Substitutions in a minibinder against a DUF1273 protein

The binder covers a patch of loops and helices on its target, a DUF1273 domain-containing protein from Eubacteriales. This surface mixes aromatic rings, positively charged side chains and exposed backbone. All structures and binding changes described here are computed predictions rather than experimental observations.

The target sequence: MEKIKTCCVTGHRDLSEEQKAKIDELLRREILMAIEDGYTHFISGFAAGADLLFAEIVNELKANYPITLEAAIPYPGRMKTPDKTFQRLIRCCDVVKIHADAYFKGCYMRRNCYMVDQSQRVIAVYDGRSTGGTAATVRYAKGKEVRVVWRM

The starting binder, 92 residues long: MTALERALEAIREGRPFNWSRLVNRLLKAGIPIELEIIDLMDDAGLEKWVLNMLETEYKDKFTKIFVKVHAETEENEGGEEGEEEDEDDDDN

Structure prediction before any mutation:
């Protein structure tokens, strides 16, 4: 049973600068708590917003903790994004997995399900709405430890 | 009825449509689309998205691709489906 304790993130893409500052603090606290609880592998979907913020924090913490970062990419075209933060952080990943050979409808949810299936803890940057990809991922994570960081 | 009107009627009525093929062709054509949003839409959301694309600067390119994907879907509906979008490019 040599299971690596794995934590992933799900969360909203469109974050204002004010939201990013608050969420950065909350995510950092949750990631440090996960490290203290023995988590050593962290998975981000590398979407804009919460996913990249999570990836940035994990990458910074690698300087002080023996942890790894995985990018879970829904299809190859995402690797061509002009997003400079994406391009910088993707090169810092210990694992990059691409979950389809080409785009097909549903490949984003397939990637999200992989992340949850690999993880014992999910950090959700999530406002509680009933629709959208974050809500769907949180519903799929029923039975896992889900920690919501943007609850207002 | 025009080909566009027939394709729109088909999706409004919930008839099969190859959304994956449409999206892949739009990507190849360089038409900007927000895949993270579209991938999760249900049929009603996808219809609204199509109507919105017809009001953009990409209307003409989008229409041509959309109608062609619809026509290909209708051809396959009468026989077998699941075949072939790449039809044989045998290049090498």

Each step alters the incumbent, meaning the best design so far, and is judged against it. Target residues are identified as such; all others belong to the binder.

1. Can a variant carrying L27F and M41R out-bind the starting design? No, it is predicted to fall far short. Leu27 in helix 2 grazes target Tyr75 and Tyr103, while loop residue Met41 hydrogen-bonds through its backbone to target Lys105. The variant cannot be placed reliably on the target, so its contacts are unknown, and neither substitution can be blamed alone.

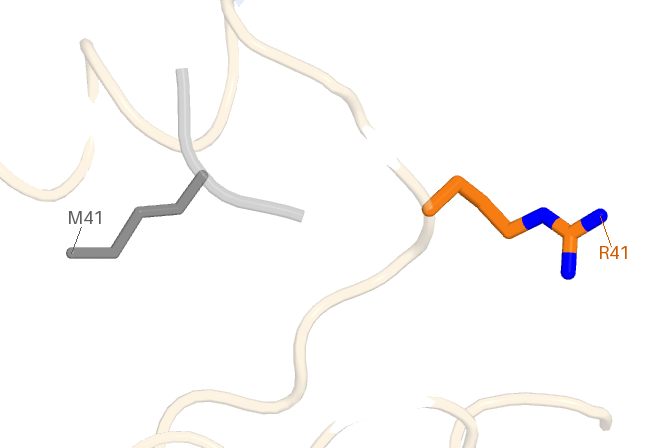
M41R is laid onto the earlier design's pose, old side chain gray and new one orange, with no target residue (blue in close-ups) near enough to draw. Here and below, any dashes link polar atoms that lie close in one sampled model; some don't hold up in repeat predictions, and the text doesn't count them.

2. Does N24E make this a better or a worse binder? A far worse one, by prediction. Asn24 in helix 2 rests against target Tyr103 and hydrogen-bonds to its backbone. With glutamate, no dependable complex emerges. An amide can donate a hydrogen bond and a carboxylate cannot, which may explain the loss.

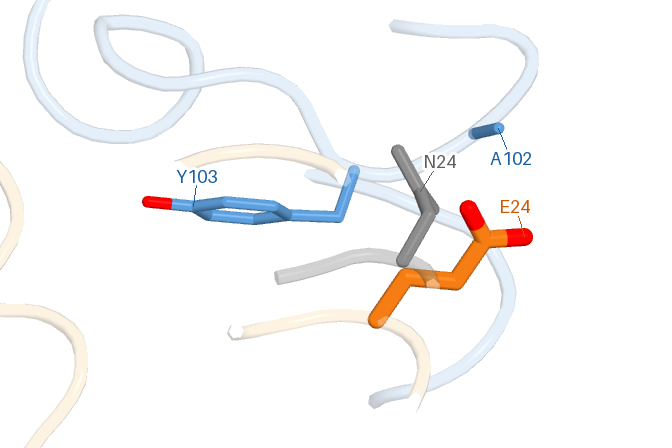
N24E is shown with target Ala102 and Tyr103.

3. Were the binder to carry T56S, how would it fare? It is predicted to be on par with the incumbent, which stays. Neither threonine nor serine at this loop position keeps in touch with the target, so the missing methyl group probably matters little.

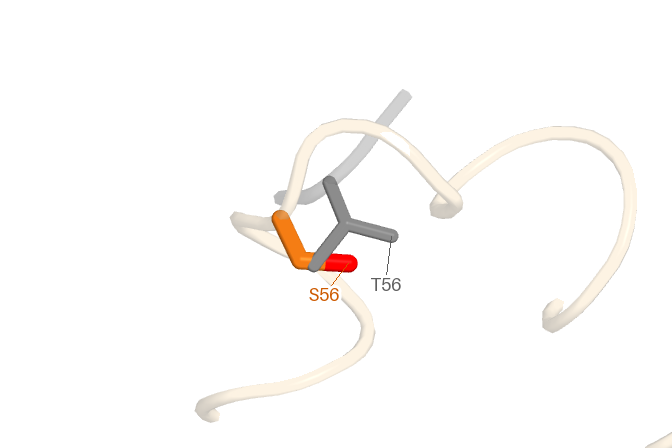
T56S is shown with no target residue close enough to draw.

4. Can E36I together with M41K beat the incumbent? No, predicted binding is much weaker. Glu36 in helix 3 forms a salt bridge with target Arg13 and lies against target Tyr108. Isoleucine cannot pair with a charge, and Lys41 adds positive charge where the backbone meets target Lys105. Either could hurt, but the variant has no trustworthy placement to inspect.

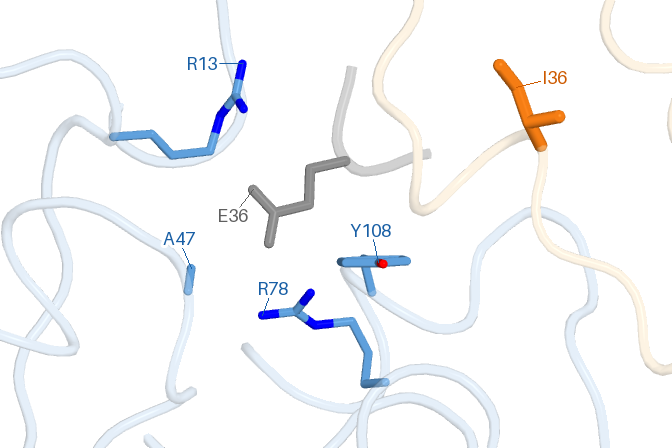
E36I is laid onto the earlier pose beside target Arg13, Ala47, Arg78 and Tyr108.

5. Is the binder better or worse with L27K? It is expected to be far worse. Leu27 only brushes target Tyr75 and Tyr103, yet lysine leaves the binding arrangement unresolved. A charge may be unwelcome beside these rings, although such light contact hardly explains so large a loss.

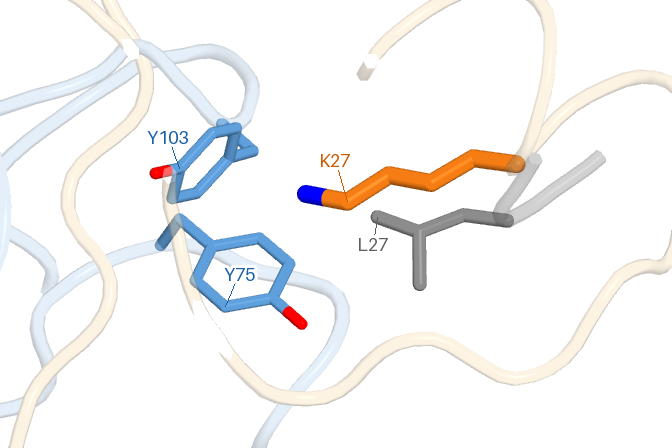
L27K is overlaid on the earlier pose with target Tyr75 and Tyr103.

6. How would L40F fare against the incumbent? It is predicted to bind far better, and is carried forward. Leu40 in helix 3 touches target Met109 and Gly133. Phe40 keeps those partners and also reaches target Tyr108, Gly132 and Ala136. Glycines leave the backbone exposed, and a broad, flat ring plausibly covers that surface better than a branched leucine.

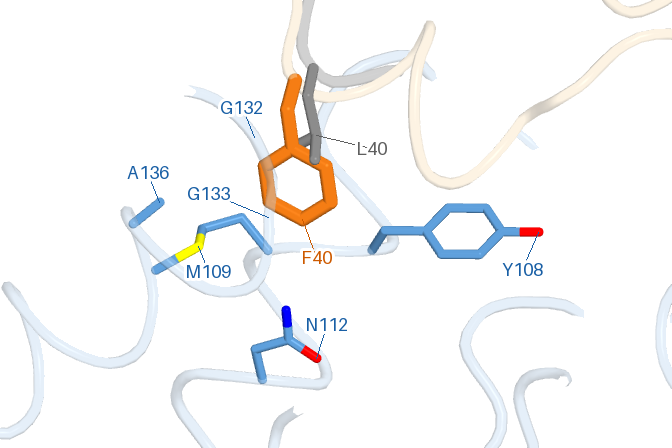
L40F is shown among target Tyr108, Met109, Asn112, Gly132, Gly133 and Ala136.

7. Can the S20W variant out-bind the new incumbent? No, it falls well short in the prediction. Ser20 in helix 2 sits against target Phe104 and hydrogen-bonds to the backbone of target Lys105. Tryptophan yields no settled complex, probably because it removes the hydroxyl and puts a bulky ring where the chains approach closely.

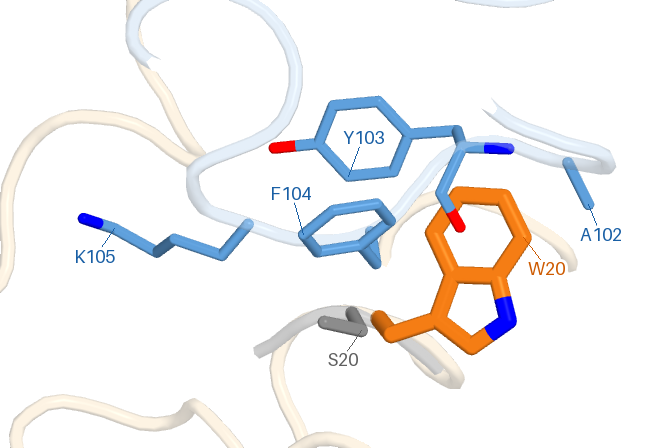
S20W is laid onto the earlier pose beside target Ala102, Tyr103, Phe104 and Lys105.

8. Does M41D give a better or a worse binder? A much worse one is predicted, with no clear placement on the target. Met41 bonds to target Lys105 through backbone atoms that aspartate also has, so that contact does not explain the result. Still, this lone substitution suggests that the side chain matters, perhaps in shaping the loop.

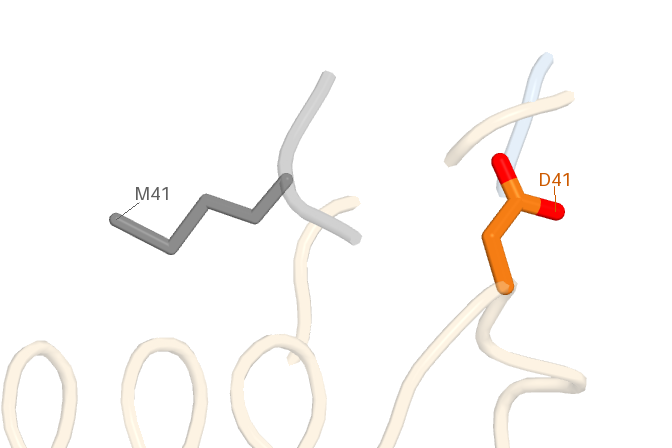
M41D is overlaid on the earlier pose, with no target residue near enough to draw.

9. Were the binder to carry F40L and D89E, how would it compare? Its expected binding is far worse. Leu40 retains only target Gly133 from the patch that the ring covers. Loop position 89 has no lasting target contact with either acid. Given step 6, the loss of phenylalanine is the likely cause.

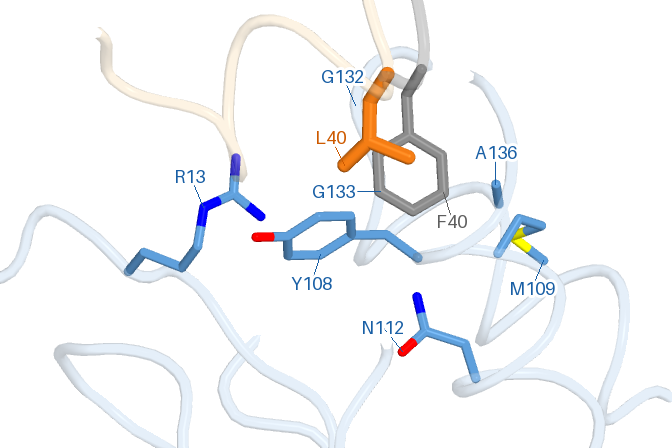
F40L is shown with target residues including Tyr108, Met109, Gly132, Gly133 and Ala136.

10. Can E34S outdo the incumbent? No, it is predicted to fall short. Neither Glu34 nor Ser34, in the loop before helix 3, holds a persistent target contact here, so direct contacts offer no explanation. Removing a negative charge near target Arg13 might weaken a longer-range attraction.

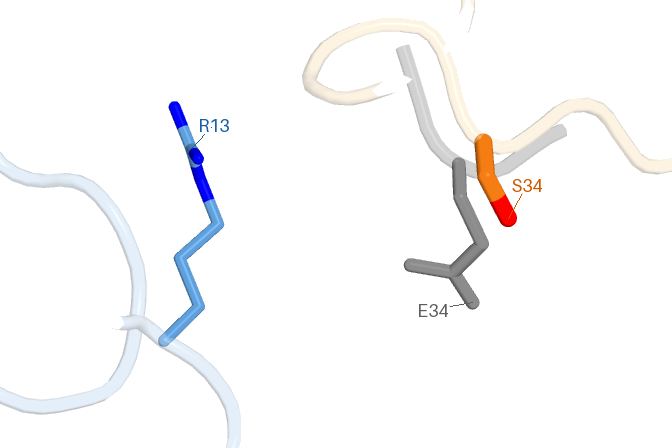
E34S is shown with target Arg13.

11. Does L35T turn this into a better or a worse binder? A better one, as modelled, and it becomes the incumbent. Leu35 in helix 3 nestles among target Tyr75, Tyr103 and Tyr108. Thr35 keeps that packing and adds hydrogen bonds to target Tyr75 and Tyr108. Tyrosines offer hydroxyls as well as rings, and threonine appears to suit both, enough to outweigh Phe40 losing touch with target Ala136.

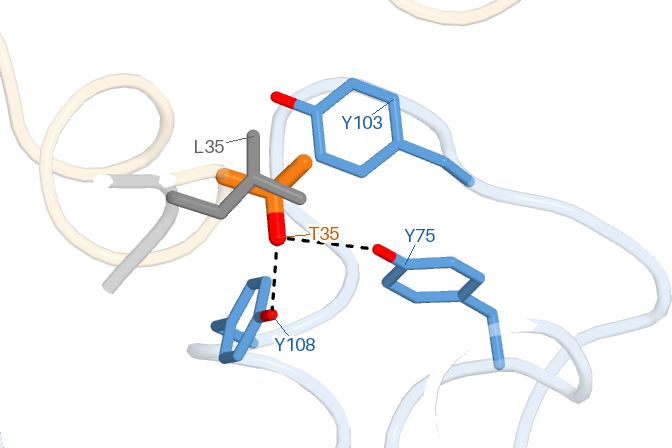
L35T is shown among target Tyr75, Tyr103 and Tyr108.

12. How would the binder fare with F40T and M41Y? Far worse than the incumbent, the prediction says. Thr40 gives up the ring's packing and merely skims target Gly133, while Tyr41 preserves the backbone bond to target Lys105. Elsewhere, Leu27 settles against target Tyr75, but Asp39 loses its packing with target Gly106, as does Leu46 with target Lys105. Losing the ring is a plausible cause, though the substitutions are not separated.

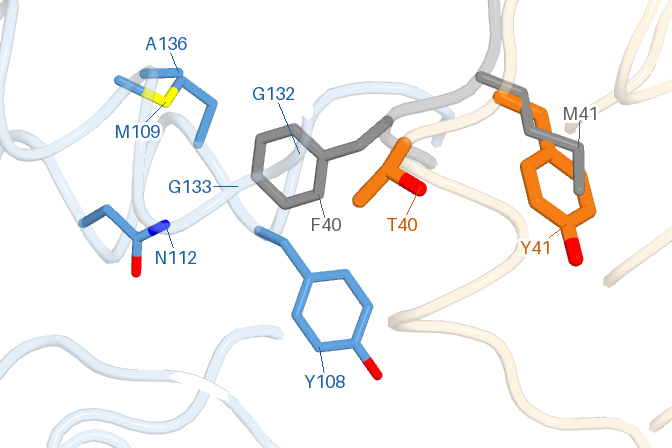
F40T and M41Y are shown with target residues including Tyr108, Met109, Gly132 and Gly133.

13. Can the I38W variant out-bind the incumbent? No, its computed binding is weaker. Ile38 in helix 3 scarcely reaches target Tyr103 and Lys105. Trp38 presses against both, but Trp19 in helix 2 loses its own contact with target Lys105. The new ring may displace a more useful interaction than it supplies.

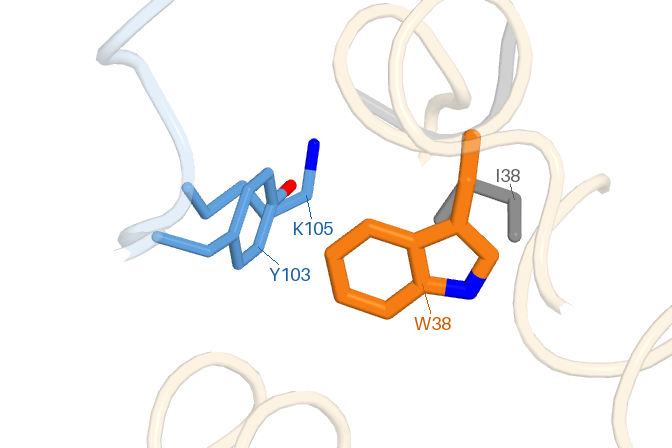
I38W is shown with target Tyr103 and Lys105.

14. Is the binder better or worse for E36D? Neither; it is predicted to stay comparable, and Glu36 is retained. Asp36 maintains the salt bridge to target Arg13 and the contact with target Tyr108, while Leu27 gains packing against target Tyr75. Between these acids, side-chain length seems to matter little.

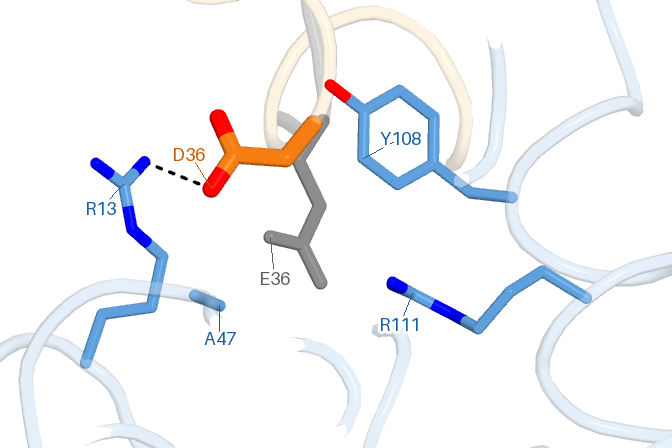
E36D is shown with target Arg13, Ala47, Tyr108 and Arg111.

15. Were the binder to carry E34D and I37E, how would it fare? It is expected to bind better, and both substitutions are carried forward. In the incumbent, Glu34 now forms a salt bridge with target Arg13, and Asp34 does likewise. Position 37 in helix 3 only brushes that arginine, before and after. The contacts thus leave the gain unexplained. Extra negative charge or a shorter, less flexible acid could help, but neither substitution is tested alone.

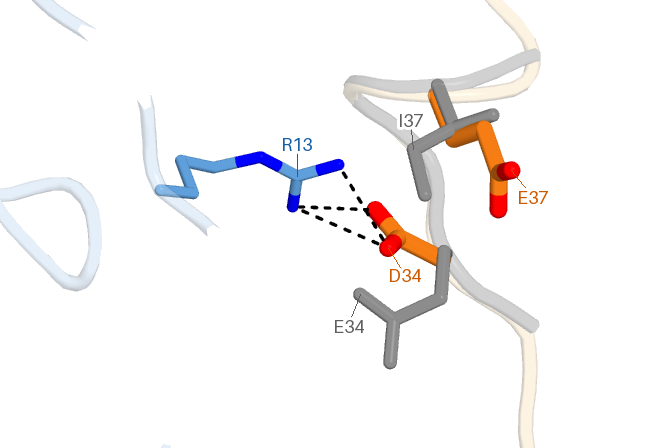
E34D and I37E are shown with target Arg13.

16. Can E37D combined with D39M surpass this incumbent? No, it is predicted to fall far behind, and its position on the target is uncertain. Glu37 has only a glancing contact with target Arg13. By contrast, Asp39 in helix 3 hydrogen-bonds to target Tyr103, to the backbone of target Gly106 and Tyr108, and through its own backbone to target Lys105. Methionine cannot reproduce the side-chain bonds, making D39M the likelier cause, though it is not isolated.

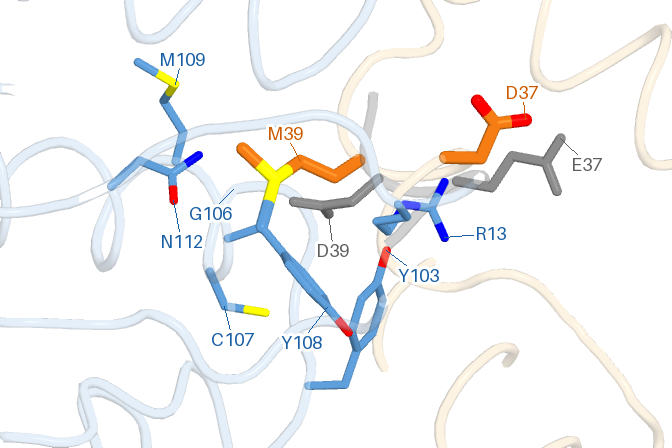
D39M and E37D are shown with target residues including Arg13, Tyr103, Gly106 and Tyr108.

17. Does F40L on its own make a better or a worse binder? A worse one, by prediction. Leu40 still meets target Gly133 but lets go of target Tyr108, Met109 and Gly132. This supports the inference that the ring's wider coverage helps, even after the nearby changes to the binder.

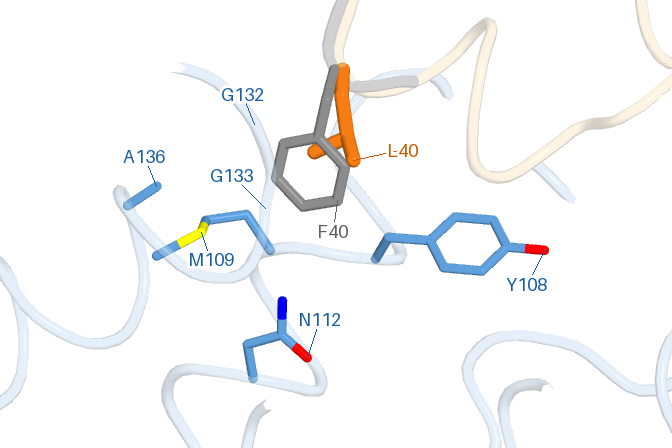
F40L is shown beside target Tyr108, Met109, Asn112, Gly132, Gly133 and Ala136.

18. How would V23T with E36R fare against the incumbent? Its modelled binding is far worse. In helix 2, Thr23 leans on target Tyr103 just as valine does. Arg36 gains hydrogen bonds to target Thr134 and the backbone of target Gly11, but replaces the salt bridge to target Arg13 with a like charge close by. Repulsion probably outweighs the new bonds, although V23T may contribute.

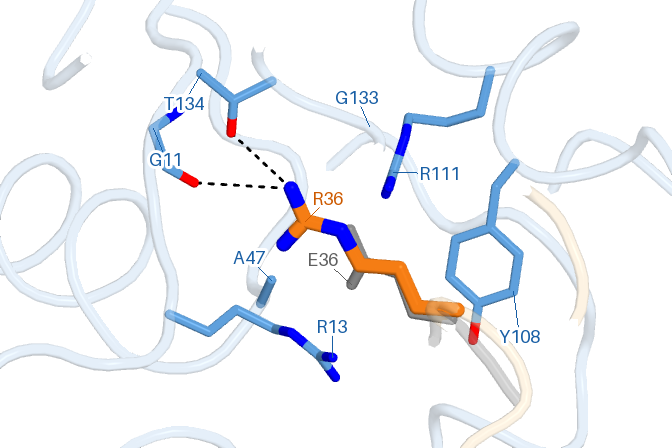
E36R is shown with target residues including Gly11, Arg13, Tyr108 and Thr134.

The best design overall is the incumbent from step 15, carrying E34D, L35T, I37E and L40F. It is predicted to bind far better than the start, and its interface is modelled with confidence.

Its sequence: MTALERALEAIREGRPFNWSRLVNRLLKAGIPIDTEEIDFMDDAGLEKWVLNMLETEYKDKFTKIFVKVHAETEENEGGEEGEEEDEDDDDN

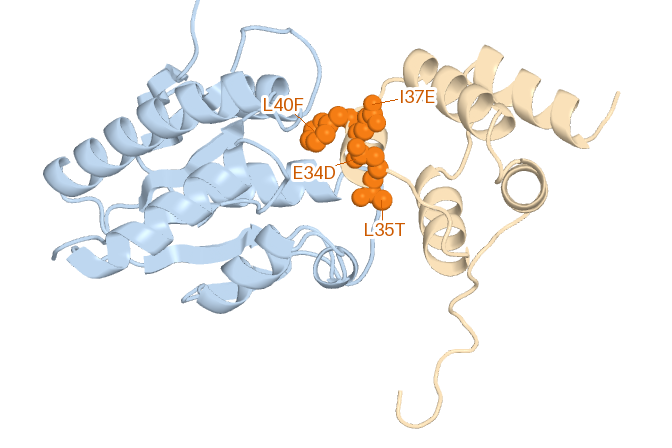
The whole final complex is shown with the target pale blue, the binder pale orange and the side chains that differ from the start as orange spheres.

Against this target, the predictions favor an interface built around helix 3. They prefer phenylalanine at position 40, spread across target Tyr108, Met109, Gly132 and Gly133, and threonine at 35, packing and hydrogen-bonding among the target's tyrosines. Asp39 appears to anchor the helix to the target's Tyr103 to Tyr108 stretch. Near target Arg13 they favor acids: either glutamate or aspartate at 36, and Asp34 with Glu37 as a pair.

Helix 2 supplies the small polar Ser20 and Asn24, which bond to the target's backbone, and the nonpolar Val23 and Leu27, which rest on its tyrosines. Trp19, Leu46 and the backbone of Met41 hold target Lys105.

The predictions disfavor leucine at 40, serine at 34, tryptophan's bulk at 20 or 38, an acid at 24 or 41, and lysine at 27. Paired substitutions also caution, less conclusively, against threonine at 40, a positive charge at 41, and giving up the acid at 36 or 39.